# Nanobody mutations at the interface with a DUF732 protein

The target was a DUF732 domain-containing protein from Geodermatophilus sabuli, possibly a single domain of the full protein. The site comprised two stretches of its chain, each partly helix and partly loop.

Target sequence: MPIPAPGQTEAEARDEAYLRILAQRPNLSTDATRLFDLADVTCRGFVTGGTGEDVAADLLDRGLSGADASFVAALATYAYCPLFFEDVVYL

Starting nanobody (VHH) sequence: QVQLVESGGGLVQAGGSLRLSCAASGSTSSIRIMGWYRQAPGKQRDFLAVINRGGSTEYADSVKGRFTISRDNAKNTAYLQMNSLKVEDTAVYYCAARLSDPRTGFYWGQGTQVTVSS

Co-folded model of the target and the binder:
Amino acid sequence: MPIPAPGQTEAEARDEAYLRILAQRPNLSTDATRLFDLADVTCRGFVTGGTGEDVAADLLDRGLSGADASFVAALATYAYCPLFFEDVVYL
Amino acid sequence: QVQLVESGGGLVQAGGSLRLSCAASGSTSSIRIMGWYRQAPGKQRDFLAVINRGGSTEYADSVKGRFTISRDNAKNTAYLQMNSLKVEDTAVYYCAARLSDPRTGFYWGQGTQVTVSS
């Protein structure tokens, strides 16, 4: 979990770290709105009862490679819906 | 297999409180997450809250500060304390459980009606 800078909330530090880590992957969009939408797809998928395979499939349908889908699912779940982290599958 | 039975629903005036219970039976040692959801007529089922065995929780923004999920692991029971109820909270409330096996989805209860009158 990232440590907030002075004057930064815990949520802002988390959002910043999420984007910073994903920026290291050359085949992912750099658009923050799109990257946060991937986190929403991931977490709503789990929250509504989907399996790790269901979430992975949704990310693949959004155009991600298997490696990027696995990475995004793990990072987004860890950051935003950690109760479901054990459900992530790795392609 | 896990069965979930909700109780505690009913009619309550706006501003009032209710406590829902969800008793789990069957292979209860495999339950990792318990949760509460609701569905109003003509709407999709909405997430409200989830809780793991260690007591860590997540809430929908719409109910933060008004609703509290808890669980008693010895009784395999989850609770939803609902305070400051509004007419908009009128719905069928469902208990859900997610097992340790990640290949399974949620198990659902049959639901309990909560009606908030003005």
């Amino acid at each position: 979990m990232p440590i907030p800078a002075p004057g930064q909330t815990e949520a802002e530090a988390r959002d910043e770290a999420y984007l910073r880590i994903l920026a290291q992957r050359p085949n992912l969009s750099t658009d923050a709105t799109r990257l946060f939408d991937l986190a929403d797809v991931t977490c709503r998928g789990f929250v509504t009862g989907g399996t790790g395979e269901d979430v992975a499939a949704d990310l693949l349908d959004r155009g991600l490679s298997g490696a990027d889908a696995s990475f995004v699912a793990a990072l987004a779940t860890y950051a935003y819906c950690p109760l479901f982290f054990e459900d992530v599958v790795y392609l | 297999q896990v069965q979930l039975v909700e109780s505690g629903g009913g009619l309550v005036q706006a501003g009032g409180s209710l406590r829902l219970s969800c008793a789990a039976s069957g292979s209860t040692s495999s339950i990792r997450i318990m949760g509460w959801y609701r569905q109003a007529p003509g709407k999709q089922r909405d997430f409200l809250a989830v809780i793991n065995r260690g007591g860590s929780t997540e809430y929908a923004d719409s109910v933060k500060g008004r609703f509290t999920i808890s669980r008693d692991n010895a009784k395999n029971t989850a609770y939803l304390q609902m305070n400051s109820l509004k007419v908009e909270d009128t719905a069928v409330y469902y208990c859900a459980a997610r097992l340790s096996d990640p290949r399974t989805g949620f198990y659902w209860g049959q639901g309990t009606q909560v009606t908030v009158s003005s």

All structures and binding effects described here were predicted by computation, not measured. Residues are numbered sequentially along each chain, without an antibody numbering scheme.

In the starting model, the nanobody's I33 (CDR1) and V50, N52 and E58 (CDR2) gathered around target L83, while its framework residues Y37 and F47 met target V47. From CDR3, F106 lay against target V47, G49 and F84. Binder R32 formed salt bridges with target E86 and D87, and binder R98 with target D87.

In each round, a script applied mutations to the baseline, meaning the best design so far, and the variant was compared with that baseline. All mutations were in the nanobody.

## The CDR2 edge and the charged contacts

Round 1 tested I51Y, and the predicted effect was negative. I51 had only grazed target L83, yet the tyrosine variant could not be placed reliably on the target. So little direct contact was at stake that the larger ring may instead have disturbed the packing of CDR2.

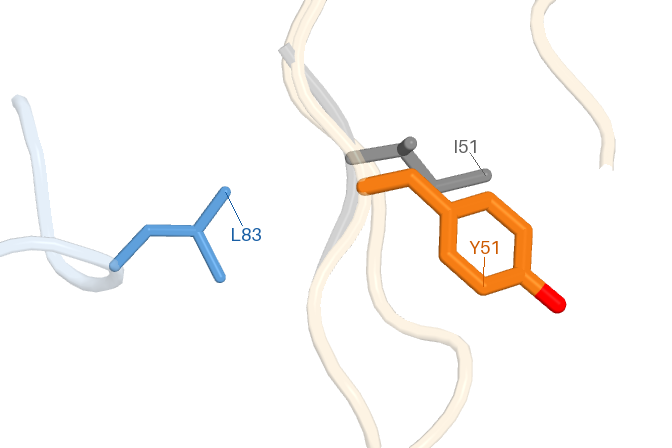
Binder mutation I51Y near target L83, with the old side chain in gray, the new one in orange and the target in blue. In every panel, a dashed line is a polar contact in that particular model; the description keeps to bonds found in a majority of the models.

With R32L+G105S in round 2, the modelled interface deteriorated sharply. Besides its salt bridges, R32 had packed against target E86 and hydrogen-bonded to the backbone of target L83, whereas G105 had merely brushed target G49 and T51. No dependable complex emerged. A leucine side chain offers neither charge nor hydrogen bonds, making R32L the likelier cause, although the mutations were not separated.

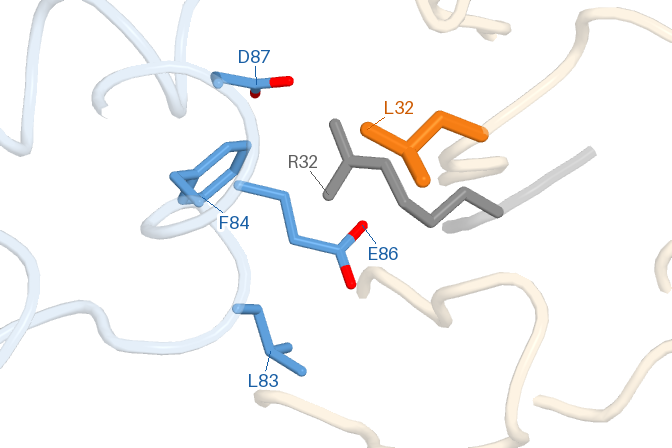
Binder mutation R32L with target L83, F84, E86 and D87.

Round 3 combined R32P+S56D, with a strongly negative predicted effect. S56 had been at the fringe of target L83, and the variant's binding mode was uncertain. Proline cannot reproduce the polar contacts of R32 and also restricts the backbone, either of which could have contributed.

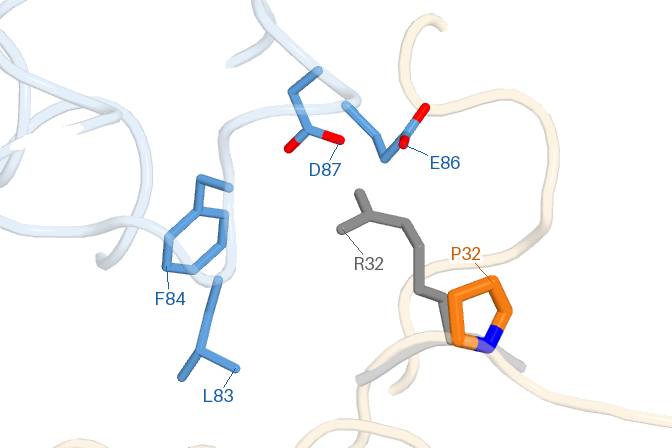
Binder mutation R32P beside target L83, F84, E86 and D87.

In round 4, I51Y+R98Q made the modelled interface deteriorate severely. R98 had hydrogen-bonded to the backbone of target G49 and G50, rested against target F84 and D87, and paired with the charge of D87. The variant had no reliable placement. Because it fared worse than I51Y alone, the neutral glutamine probably added a penalty of its own.

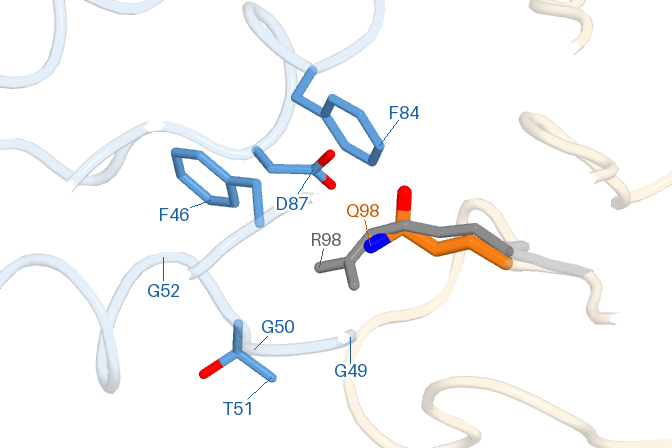
Binder mutation R98Q, laid onto the earlier design's pose, with target residues including G49, G50, F84 and D87.

Round 5 introduced I51V, and the predicted effect was essentially neutral. Valine kept the same glancing contact with target L83. Set beside the tyrosine result, this suggested that a compact, branched aliphatic side chain suited the position. The baseline retained isoleucine.

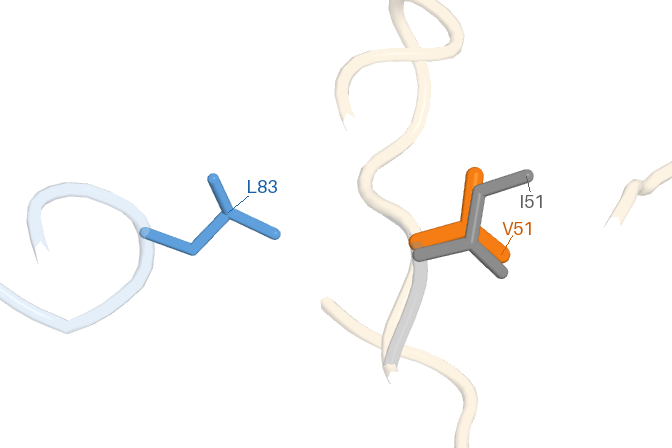
Binder mutation I51V near target L83.

For V50T+R98G in round 6, the predicted effect was strongly negative. Threonine put a hydroxyl where V50 had packed against hydrophobic target L83, and glycine removed the side chain that had reached target D87. Both were plausible reasons why no convincing complex was obtained.

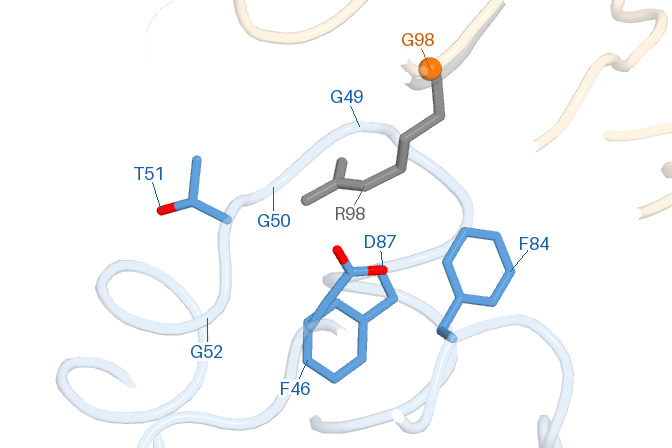
Binder mutation R98G, superposed on the earlier design's pose, with target residues including G49, G50, F84 and D87.

## The hydrophobic patch and its rim

Round 7 paired I33V+T104Y, and the modelled interface deteriorated. I33 had sat against target L83 and F84, while T104 had only skimmed target T51. Shortening the isoleucine may have loosened the hydrophobic packing, or the tyrosine may have been hard to accommodate, but the variant's position was too uncertain to tell.

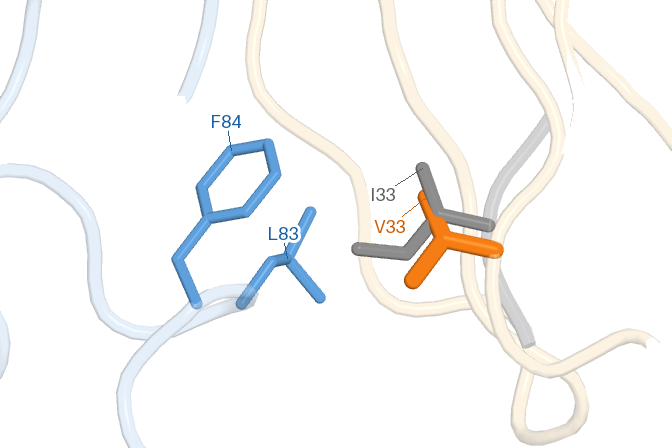
Binder mutation I33V with target L83 and F84.

Round 8 tested S56D+T104I, and the modelled interface improved. Like the residues they replaced, D56 and I104 made only marginal contact with target L83 and T51, respectively, so their own contacts did not explain the gain. Elsewhere, binder P102 came to rest against target D87, perhaps through a small adjustment of CDR3. Both mutations entered the baseline. That S56D was tolerated here also pointed to R32P as the main liability in round 3.

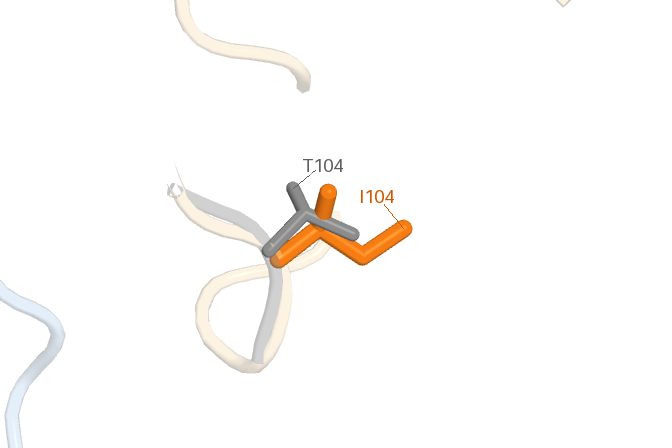
Binder mutation T104I, with no target residue near enough to be drawn.

F106Y, tried alone in round 9, had a negative predicted effect. In the new baseline, F106 had contacted target V47, T48, G49 and F84, of which tyrosine kept only G49. Binder R98 also lost its hydrogen bond to the backbone of target G49. The added hydroxyl probably fitted poorly against this largely nonpolar surface, displacing the ring and unsettling its neighbour.

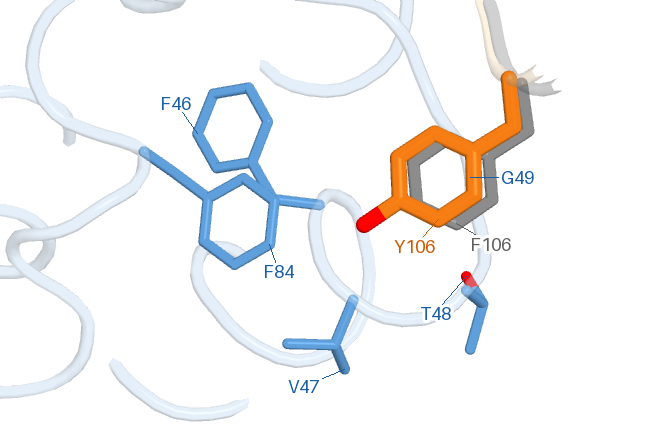
Binder mutation F106Y with target F46, V47, T48, G49 and F84.

In round 10, the modelled interface deteriorated with D56N+F106Y. Asparagine, like aspartate, scarcely reached target L83. Y106 again kept only target G49, binder R98 again lost its hydrogen bond to that residue, and binder V50 lost contact with target F84. The resemblance to round 9 suggested that tyrosine was mainly responsible and that neutralizing binder position 56 did not compensate.

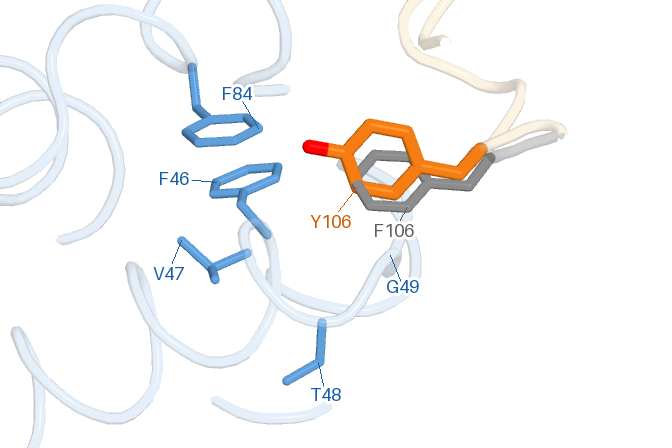
Binder mutation F106Y beside target F46, V47, T48, G49 and F84.

Round 11 introduced E58L+P102I, and the predicted effect was positive. E58 had packed against target L83, whereas leucine lightly touched target V47, Y80, C81 and L83. I102 preserved the proline's contact with target D87, and binder D56 settled more closely onto target L83. Removing a carboxylate from a hydrophobic neighbourhood may have helped, as may freeing CDR3 from the proline's constraint, but neither change was tested alone. Both were carried forward.

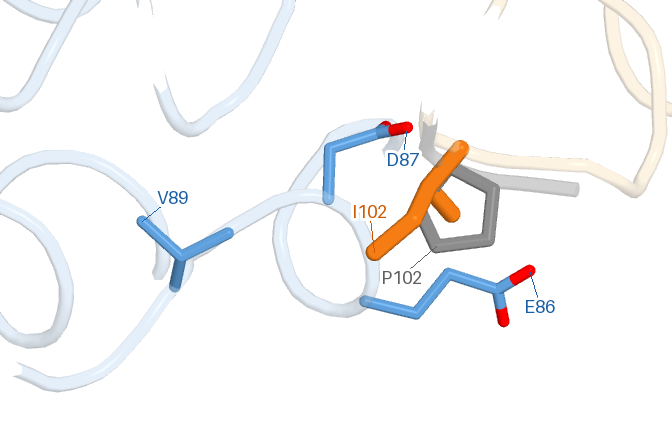
Binder mutation P102I with target E86, D87 and V89.

D56Y+F106I followed in round 12, and the modelled interface deteriorated greatly. In the baseline, D56 had lain against target L83 and F106 against target T48 and G49. The variant gave no trustworthy arrangement. A branched isoleucine may have been a poor substitute for a flat ring over the glycine backbone, although crowding by the new tyrosine could not be excluded.

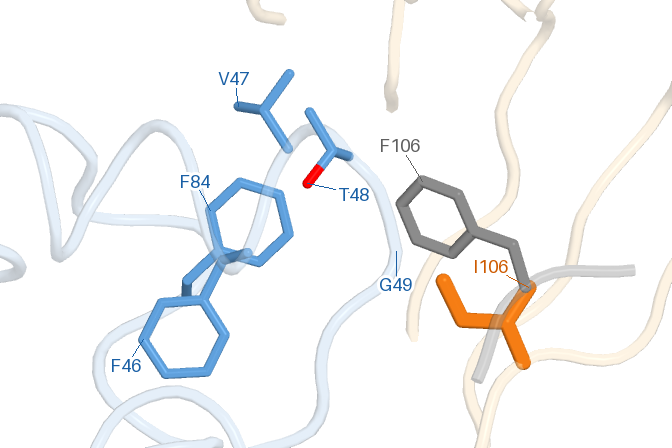
Binder mutation F106I with target F46, V47, T48, G49 and F84.

## The acidic patch and the neighbouring loops

Round 13 examined R32K, for which the predicted effect was negative. Lysine retained a salt bridge with target D87 but lost the salt bridge and packing with target E86, along with the hydrogen bond to the backbone of target L83. The hydrogen bond from binder R98 to target G49 also disappeared. Positive charge alone therefore seemed insufficient here, probably because the broad guanidinium group of arginine can engage several partners at once.

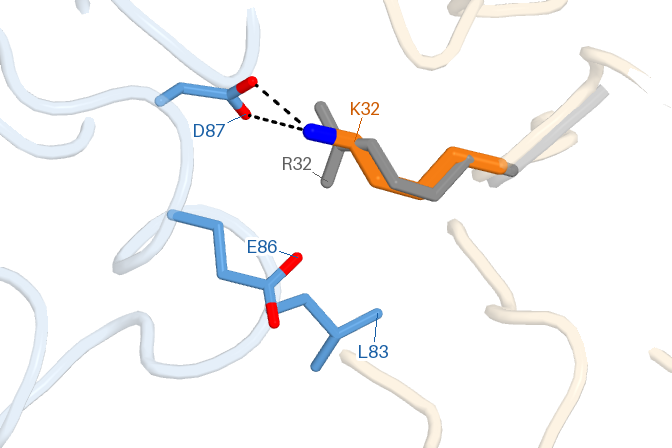
Binder mutation R32K with target L83, E86 and D87.

With I33L+L58F in round 14, the modelled interface deteriorated. L33 contacted target F84 as isoleucine had. F58 packed against target C81 and L83 more closely than leucine, but binder D56 lost its packing on target L83. The ring may have competed for space around that residue, or the altered branching at binder position 33 may have fitted less well.

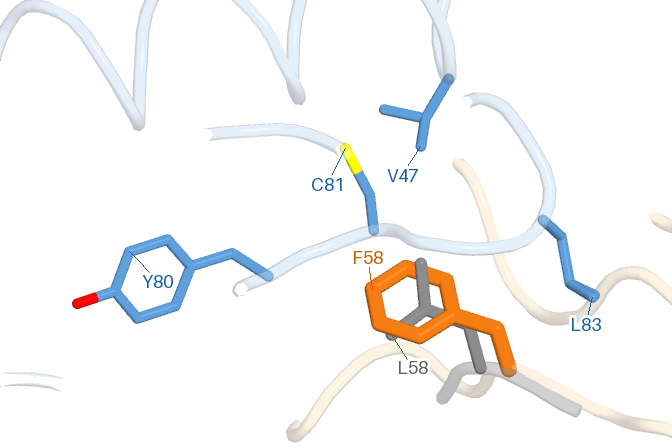
Binder mutation L58F with target V47, Y80, C81 and L83.

Round 15 tested R98K, and the predicted effect was positive. Lysine kept the salt bridge with target D87 while giving up the arginine's hydrogen bonds to target G49 and G50 and its packing on target F84 and D87. These contacts did not account for the improvement. Together with the glutamine and glycine variants, however, the result suggested that positive charge was the main requirement at this position. K98 joined the baseline.

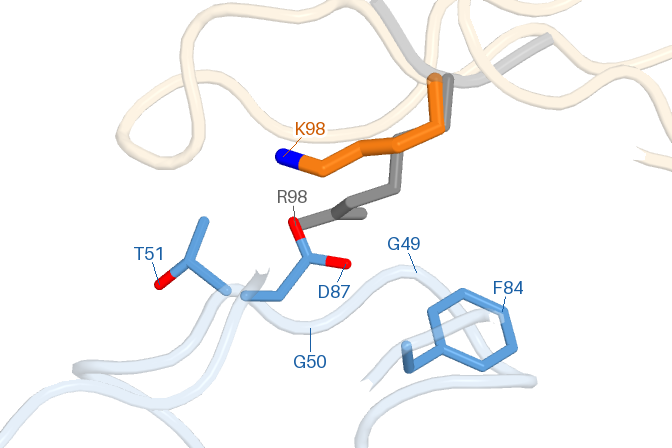
Binder mutation R98K with target G49, G50, T51, F84 and D87.

In round 16, G105E+F106L caused a large deterioration of the modelled interface. G105 had faintly contacted target G49 and T51, and glutamate grazed only T51. F106 had lain against target G49 and F84, and leucine kept only G49. Loss of the aromatic contact was one possible cause, and another was the replacement of a flexible glycine with a charged side chain.

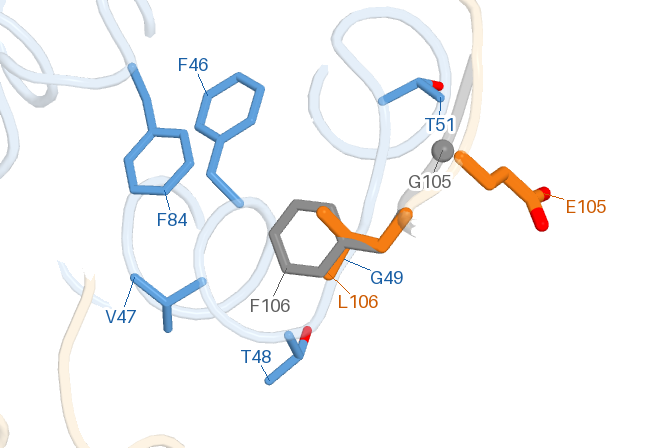
Binder mutations G105E+F106L with target residues including G49, T51 and F84.

The predicted effect of R32H+G105W, in round 17, was strongly negative. No well-defined complex was found. Histidine is shorter than arginine and mostly uncharged at neutral pH, so it was unlikely to maintain the salt bridges to target E86 and D87. Tryptophan also added considerable bulk where glycine had just reached target G49 and T51.

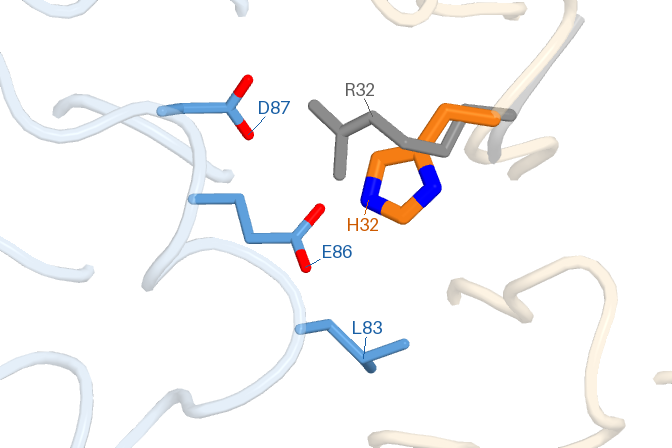
Binder mutation R32H with target L83, E86 and D87.

Round 18 combined I104E+F106A, and the modelled interface deteriorated sharply. E104, like isoleucine, only skimmed target T51. A106 lost the ring's contact with target F84 but stayed against target G49 and formed a backbone-to-backbone hydrogen bond with it. Binder K98 gained a hydrogen bond to the backbone of target G50 and packing on target F84. These additions apparently could not offset the missing ring, the new negative charge near an acidic site, or both.

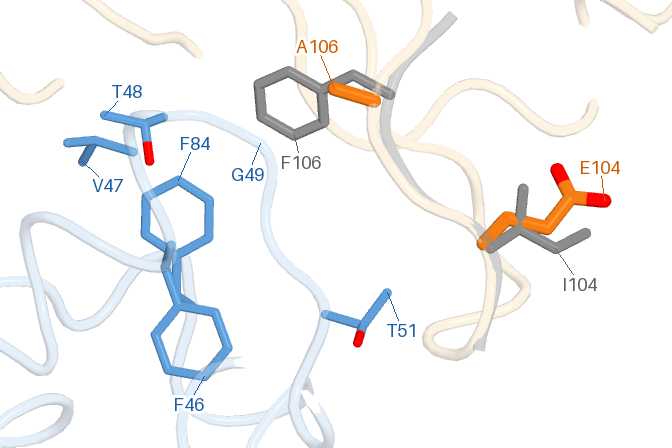
Binder mutations I104E+F106A with target residues including G49, T51 and F84.

## The interface as a whole

The best design was the baseline established in round 15, carrying S56D+E58L+R98K+P102I+T104I. Its modelled interface was greatly improved over the start and was predicted with confidence.

Final nanobody sequence: QVQLVESGGGLVQAGGSLRLSCAASGSTSSIRIMGWYRQAPGKQRDFLAVINRGGDTLYADSVKGRFTISRDNAKNTAYLQMNSLKVEDTAVYYCAAKLSDIRIGFYWGQGTQVTVSS

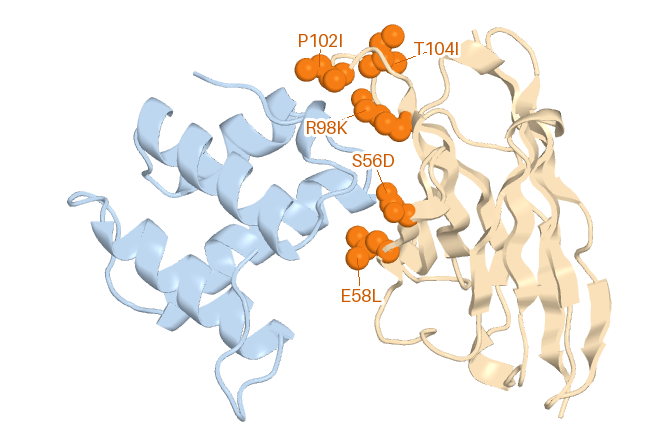
The whole final complex, with the target in pale blue, the nanobody in pale orange and the side chains that differ from the start as orange spheres.

The predictions favored a binder that met target E86 and D87 with positive charge and covered target V47, L83 and F84 with nonpolar side chains. Binder position 32 did best with arginine, which reached both acids and the backbone of target L83. At binder position 98, lysine paired with target D87 was preferred to arginine, so the same substitution had opposite effects at the two positions.

Phenylalanine was favored at binder position 106, against target G49 and F84. Binder I33 and V50 covered target L83 and F84, although they were only ever changed alongside other residues. Binder Y37 and F47 met target V47, and binder N52 met target L83, but none of these was varied. At the rim, the predictions favored D56 with I104 and L58 with I102, each supported only as a pair.

The clearest things to avoid in the binder were tyrosine at 51 or 106 and lysine at 32, each unfavorable on its own. Paired mutations also argued, less directly, against removing the positive charge at 32 or 98, replacing G105, or exchanging the ring at 106 for an aliphatic side chain.